A leucine on one of the target's strands, lying beside a helix, is the landmark of this binding site. The target is a nuclear transport factor 2 family protein from Litorivivens sp., possibly a single domain of it, and the binder is a nanobody, numbered sequentially along its chain. Every structure and outcome here is a model's prediction, and none has been checked by experiment.

Target sequence: MDIIALFKAYAEAFELTYEDDDWSRLEPHFAPQACYLPGNGQTLNGREKVIAYLRDNVNKIDRRFDSRAPSLVDAAITDNQFKLTWRAEYKKEGLPDLVIGGLEIATFEDGRIVHLEDIYEPEVVAGFEWWMSEYGDRLV

Starting nanobody: QVQLVETGGGLVQPGGSLRLSCTASGFNWFTLTMTWYRQAPGKQRELVAVISVIDNAINYTDSVRGRFTISRDNTKNMVYLQMNSLKPEDTAVYYCNVDGDSSWGQGTQVTVSS

Here is the predicted structure of the unmutated complex.
Amino acid sequence: MDIIALFKAYAEAFELTYEDDDWSRLEPHFAPQACYLPGNGQTLNGREKVIAYLRDNVNKIDRRFDSRAPSLVDAAITDNQFKLTWRAEYKKEGLPDLVIGGLEIATFEDGRIVHLEDIYEPEVVAGFEWWMSEYGDRLV
Amino acid sequence: QVQLVETGGGLVQPGGSLRLSCTASGFNWFTLTMTWYRQAPGKQRELVAVISVIDNAINYTDSVRGRFTISRDNTKNMVYLQMNSLKPEDTAVYYCNVDGDSSWGQGTQVTVSS
Repeated sequence: MDIIALFKAYAEAFELTYEDDDWSRLEPHFAPQACYLPGNGQTLNGREKVIAYLRDNVNKIDRRFDSRAPSLVDAAITDNQFKLTWRAEYKKEGLPDLVIGGLEIATFEDGRIVHLEDIYEPEVVAGFEWWMSEYGDRLV
Repeated sequence: QVQLVETGGGLVQPGGSLRLSCTASGFNWFTLTMTWYRQAPGKQRELVAVISVIDNAINYTDSVRGRFTISRDNTKNMVYLQMNSLKPEDTAVYYCNVDGDSSWGQGTQVTVSS
């Protein structure tokens, strides 16, 4: 099982989905029983709930900015897990830039994601919440 | 559209140093591997150095190992090649590449001559 190729295909599908809003494209990348831990204490069980959460989160956050500029900081593979450290810079005209980042861990079985987890440092979460409390009403 | 822009080439004496830079734009942000190639007149393009974000893996072709150093800045989507102890056989046009993509820049000429 080529973990690098599998995650790369998922990441490419996600970017296409972000552009055309066709979330059904992500279905073959997840196992039916896939579990998602988005980093806020929630657990989303089942592929349909995972994809719905991803779509809703993109709509309420990412799409409200003029641009996002993600980048890879680091990556590693352990057994059937792809781990990456990522960073994203969000811009909105007239507002300060928002920079966030975290760790994402994808666990694969039979060529599909069975477990996805996002992990944020507490100061990243606090900084995001502060930014949204100060400027969120101006994102429209 | 994807673009690769190589800079930093020039004329240098044997034993000298140069630092090449490559800016990659228009590529997907999820880029894993950046590579330097070179092509001397009348020869095929050959791999020089490769760097991957996976475990920060770095590899060199034998003829440059210990003399050249590859590095990258993922936030700027840039890759560098520090070339020390340059030899006449290092004379070539140097190209960068991202994830084995079929797109190529103009390259940057390196000439090592007395």

That leucine is the target's L72. Each step mutates the template, meaning the best design so far.

## W29F, L32S and N56I

Is the W29F, L32S, N56I variant predicted to improve on the template? No, it is a large step backward, with no reliable binding pose. The binder's W29 in CDR1 normally hydrogen-bonds to target E15 and rests against P70, S71 and L72. Phenylalanine cannot donate that bond. The binder's L32 only grazes target I4 and L72, as its N56 does target D74, but the three mutations cannot be judged separately.

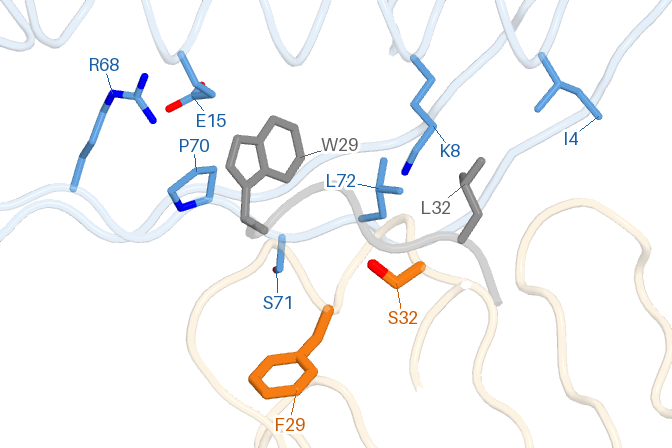
W29F and L32S laid onto the template's pose near target E15, P70 and L72, with old side chains gray, new ones orange and target residues blue. Only one of the repeated predictions is pictured each time, with dashes for its possible hydrogen bonds; the text goes by what most predictions agree on, which may be fewer bonds.

## N28D and L32D

Should N28D with L32D bind better or worse? Much worse, by prediction, and the model cannot place the variant with confidence. The binder's N28 skims target E15, so an aspartate there may be repelled. L32D also puts a charge beside the target's hydrophobic I4 and L72.

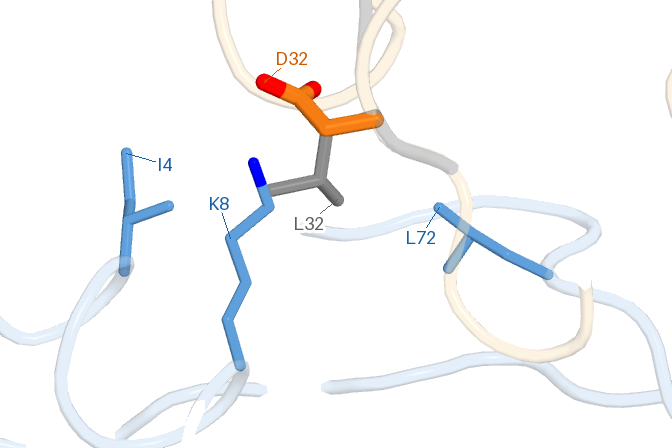
L32D with target I4, K8 and L72.

## I54M and D55Q

How does I54M with D55Q compare in affinity? It is predicted to fall far short, without a dependable pose. In CDR2, I54 lies against target A75 and F82, while D55 forms a backbone-to-backbone hydrogen bond with A75. Longer, more flexible side chains may unsettle this fit along the strand.

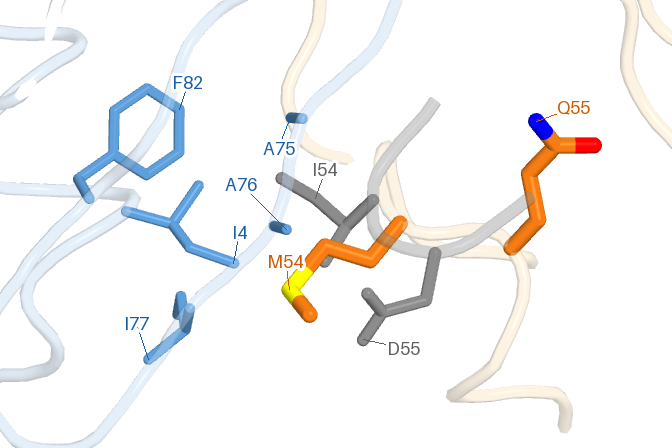
I54M and D55Q with target A75, I77 and F82.

## L32N

Is L32N alone expected to be an improvement? No, it is a large setback, and the pose again becomes uncertain. The binder's L32 has only glancing contact with target I4 and L72, which does not explain so big an effect. The leucine may support the loop's shape, or this greasy spot may reject a polar amide.

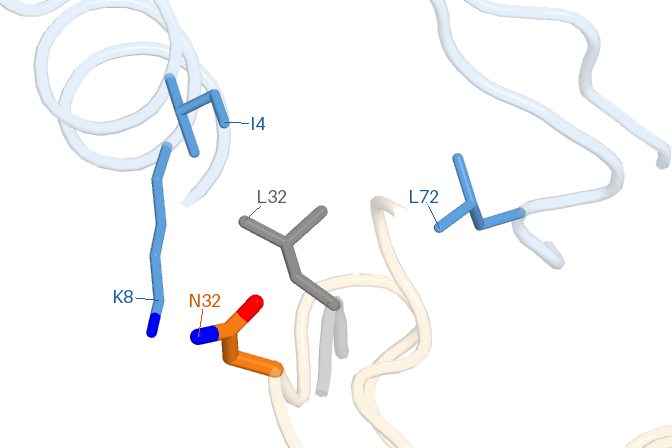
L32N with target I4, K8 and L72.

## F30L and D99N

Does F30L with D99N bind better or worse? Worse, as predicted binding drops. The binder's F30 fills a patch formed by target F7, K8, A11, L72 and F82, while leucine meets F7, K8 and L84. In CDR3, the neutral N99 still touches target K8 but gives up the salt bridge, a plausible cost. The binder's L32 gains target F82, whereas its I54 loses that contact and its D55 loses the backbone bond.

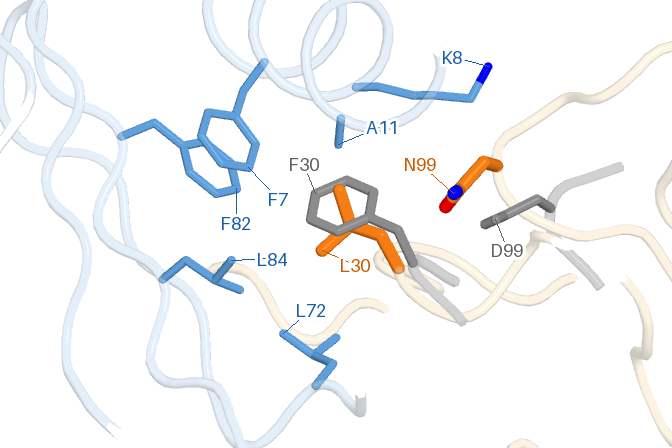
F30L and D99N with target F7, K8, L72 and L84.

## F30I and I54V

Where does F30I with I54V stand in affinity? It matches the template closely in the prediction. The binder's I30 trades the aromatic ring's broad contacts for target L84 and a backbone hydrogen bond to K8. The shorter V54 scarcely reaches target A75, and the binder's D55 loses its backbone bond, but its L32 picks up target F82. Gains and losses may cancel, and the template stays.

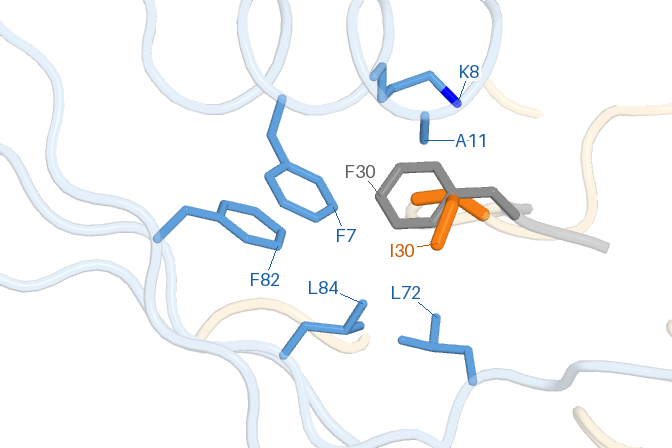
F30I with target F7, K8, F82 and L84.

## I54L and D55L

Is I54L with D55L a predicted improvement? No, it is a step backward. The binder's L54 spreads over target I4, A75, A76 and I77 but leaves F82. Its L55 makes no lasting contact, so the backbone bond to target A75 is gone. The wider hydrophobic contact apparently does not compensate.

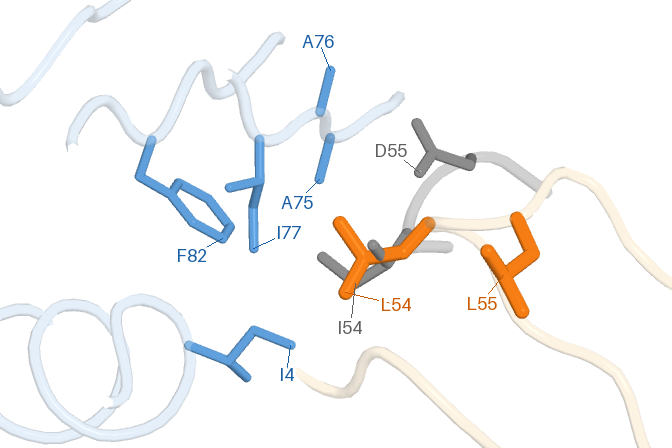
I54L and D55L with target I4, A75, A76 and I77.

## W29Y and D55W

Should W29Y with D55W bind better or worse? Far worse in the model, which finds no convincing pose. Tyrosine is aromatic and can donate a hydrogen bond, but its shape may not span target E15 and P70 through L72 as the binder's W29 does. D55W adds bulk near target A75, so either mutation could be responsible.

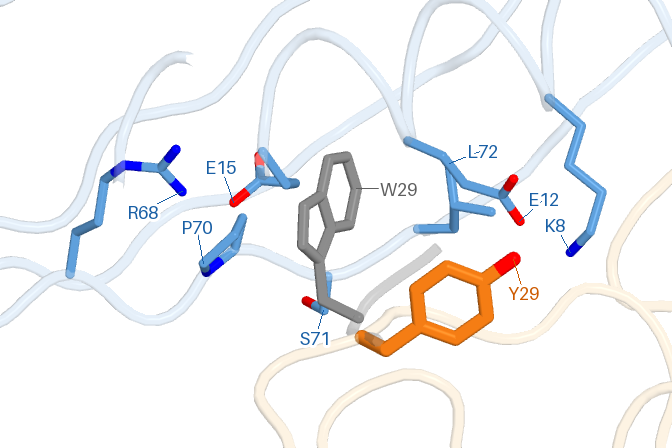
W29Y laid onto the template's pose near target E15, P70, S71 and L72.

## F27I and T31N

How does F27I with T31N compare? It outperforms the template in predicted affinity and replaces it. Neither residue at binder position 27 holds a contact, and position 31 only brushes target L72 before and after. The gain appears in the framework, where the binder's R72 now hydrogen-bonds to the backbone of target V73 and forms a salt bridge with D74. The CDR1 mutations may act indirectly, by shifting how the nanobody sits.

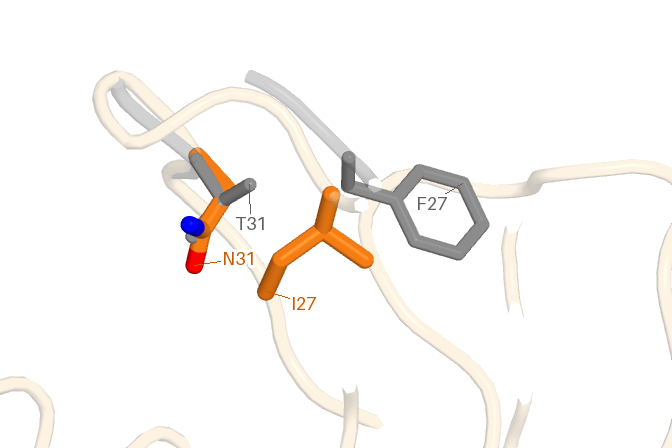
F27I and T31N, with no target residue close enough to be drawn.

## F30L

Is F30L alone predicted to improve on this template? Yes, and it is carried forward. Here the binder's F30 meets only target K8 and A11, whereas leucine nestles among F7, A11, L72 and L84 and bonds to K8 through its backbone. The binder's I27 now reaches target E15 and L16, and its N28 bonds to the backbone of K8.

The smaller side chain seems to let CDR1 settle against the helix, although CDR2 loses target F82 and its backbone bonds to A75. The earlier setback with F30L may reflect the accompanying D99N or the different template.

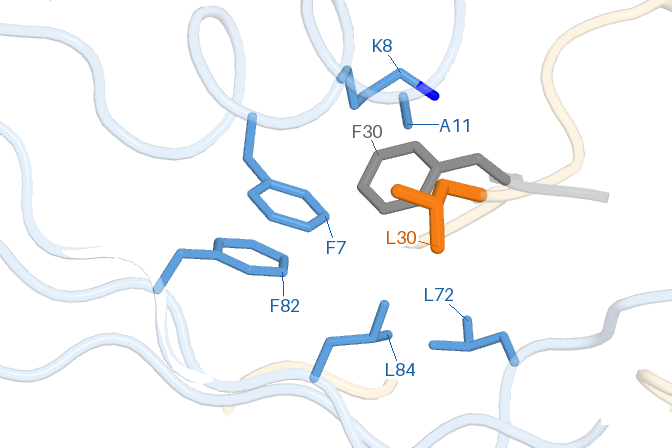
F30L with target F7, K8, A11, L72 and L84.

## I54V and G100N

Does I54V with G100N bind better or worse? Much worse, according to the prediction. The binder's residue 54 moves from target A75 to I4, A76 and I77, while position 100 in CDR3 stays clear of the target. These contacts do not explain the drop.

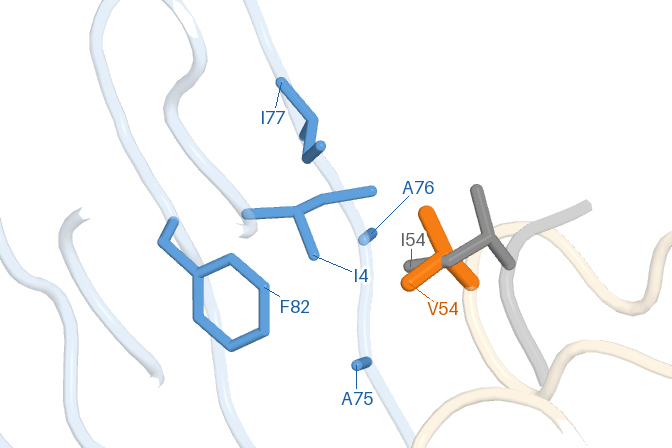
I54V with target I4, A75, A76 and I77.

## I54V

How does I54V fare by itself? Its predicted affinity falls far short, so valine alone is enough to harm this template. It leaves target A75 for I4, A76, I77 and F82, and the binder's N28 loses its bond to the backbone of target K8. Touching more residues need not mean fitting better. The neutral result alongside F30I suggests that valine's cost depends on the surrounding design.

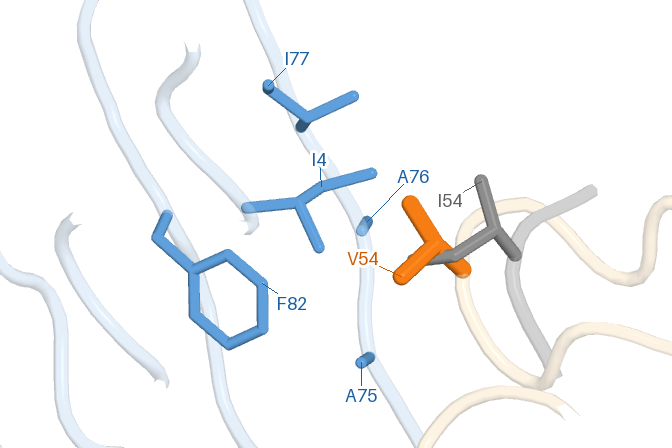
I54V with target I4, A76, I77 and F82.

## L32S and I54F

Is L32S with I54F expected to be an improvement? No, it is a major step backward, with no trustworthy pose. The binder's L32 now sits against target K8, L72 and F82, a largely nonpolar surface that a small, polar serine would cover poorly. Phenylalanine may also be too bulky where the binder's I54 meets target A75.

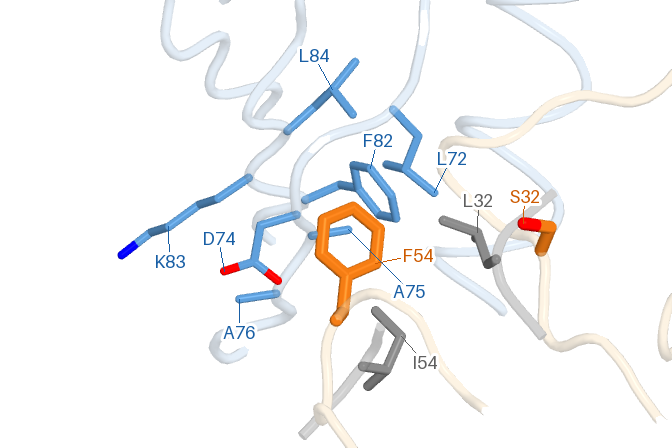
L32S and I54F laid onto the template's pose near target L72, A75 and F82.

## N31I, A57S and G100N

Should the N31I, A57S, G100N variant bind better or worse? Better, as predicted binding improves, and it becomes the template. The binder's position 31 still just grazes target K8 and L72, and positions 57 and 100 stay out of contact. However, the binder's V53 gains target D74 and its I54 gains I77, while its L30 loses target L84. A closer CDR2 fit may be the reason, though no single mutation can be credited.

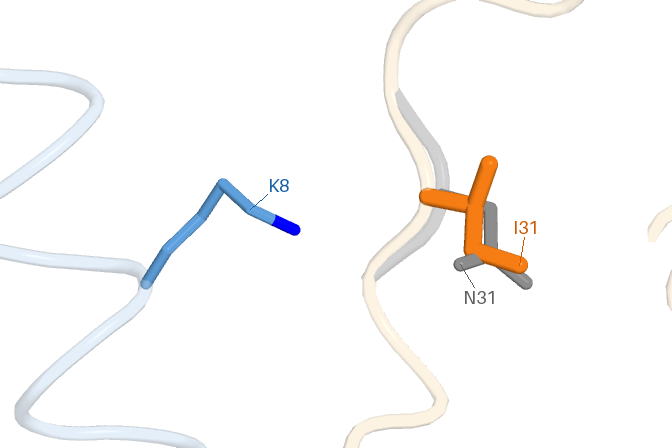
N31I with target K8.

## I27F, N28T and I54V

How does the I27F, N28T, I54V variant compare? It falls well below the template in predicted affinity. The binder's F27 keeps target E12 and E15 and adds A11, but misses L16 and E19. T28 gives up both target E12 and the bond to K8's backbone, and V54 retains only target I77.

The binder's W29 swaps its hydrogen bond to target E15 for a backbone bond to L72, and both it and L30 shift their packing from L72 to L84. This suggests that CDR1 slides away from its grip on the helix.

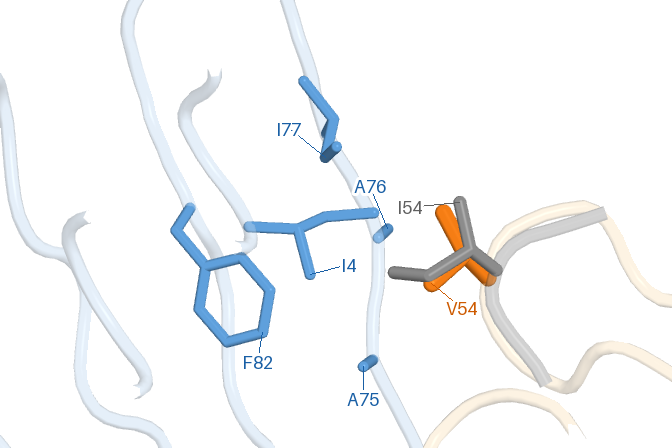
I54V with target I4, A75, I77 and F82.

## I27V and L32I

Is I27V with L32I a predicted improvement? No, it is a step backward. The shorter V27 loses the stretch of target helix from E12 to E19, and I32 keeps target K8 but lets go of I4, L72 and F82. The binder's W29 gains target L84, but its N28 loses the bond to target K8 and its D99 no longer nestles against that lysine. Both replacements are hydrophobic, so length and branching seem to matter too.

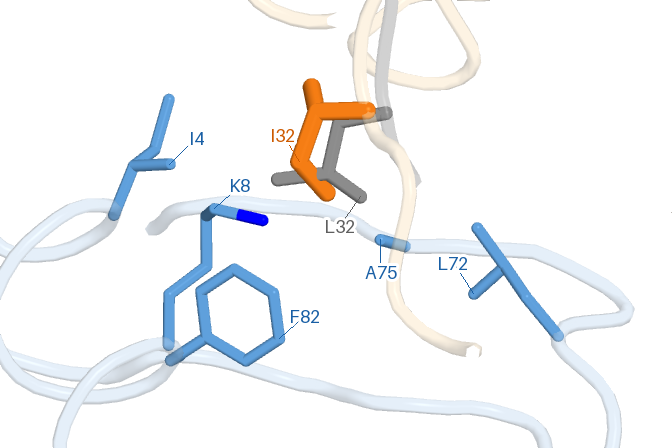
L32I with target I4, K8, L72 and F82.

## What this target wants

The best design carries F27I, F30L, T31I, A57S and G100N. It is predicted to bind far better than the starting nanobody, with a confidently modelled interface.

Final nanobody: QVQLVETGGGLVQPGGSLRLSCTASGINWLILTMTWYRQAPGKQRELVAVISVIDNSINYTDSVRGRFTISRDNTKNMVYLQMNSLKPEDTAVYYCNVDNDSSWGQGTQVTVSS

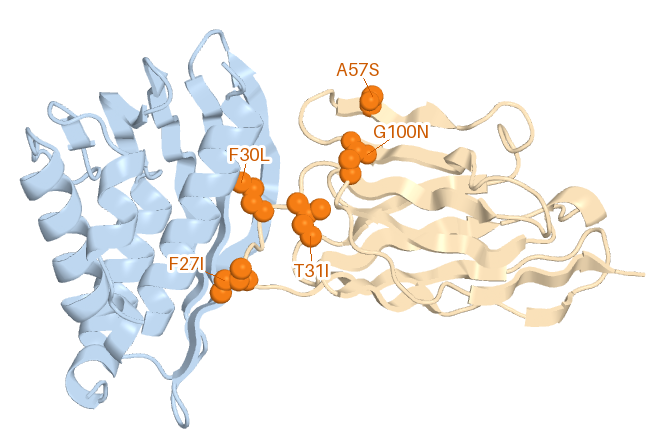
The final complex, with the target pale blue, the binder pale orange and side chains that differ from the start as orange spheres.

The predictions favor a binder whose CDR1 bridges helix and strand. Isoleucine at 27 lies along target E12, E15, L16 and E19, asparagine at 28 bonds to the backbone of K8, and tryptophan at 29 links E15 to P70, S71 and L72. Leucines at 30 and 32 cover the hydrophobic patch of target I4, F7, L72 and F82.

In CDR2, the favored residues are V53 against target L72, D74 and A75, and I54 against target I4, A75, A76, I77 and F82. The binder's framework N74 bonds to the backbone of target L72, and its D99 supplies a negative charge for target K8.

The predictions argue most directly against a polar residue at binder position 32 and, once CDR1 is refitted, against valine at 54. Variants replacing N28, W29, D55 or D99 also lose ground, though always alongside other mutations. Even swaps among similar hydrophobic side chains call for care on this surface.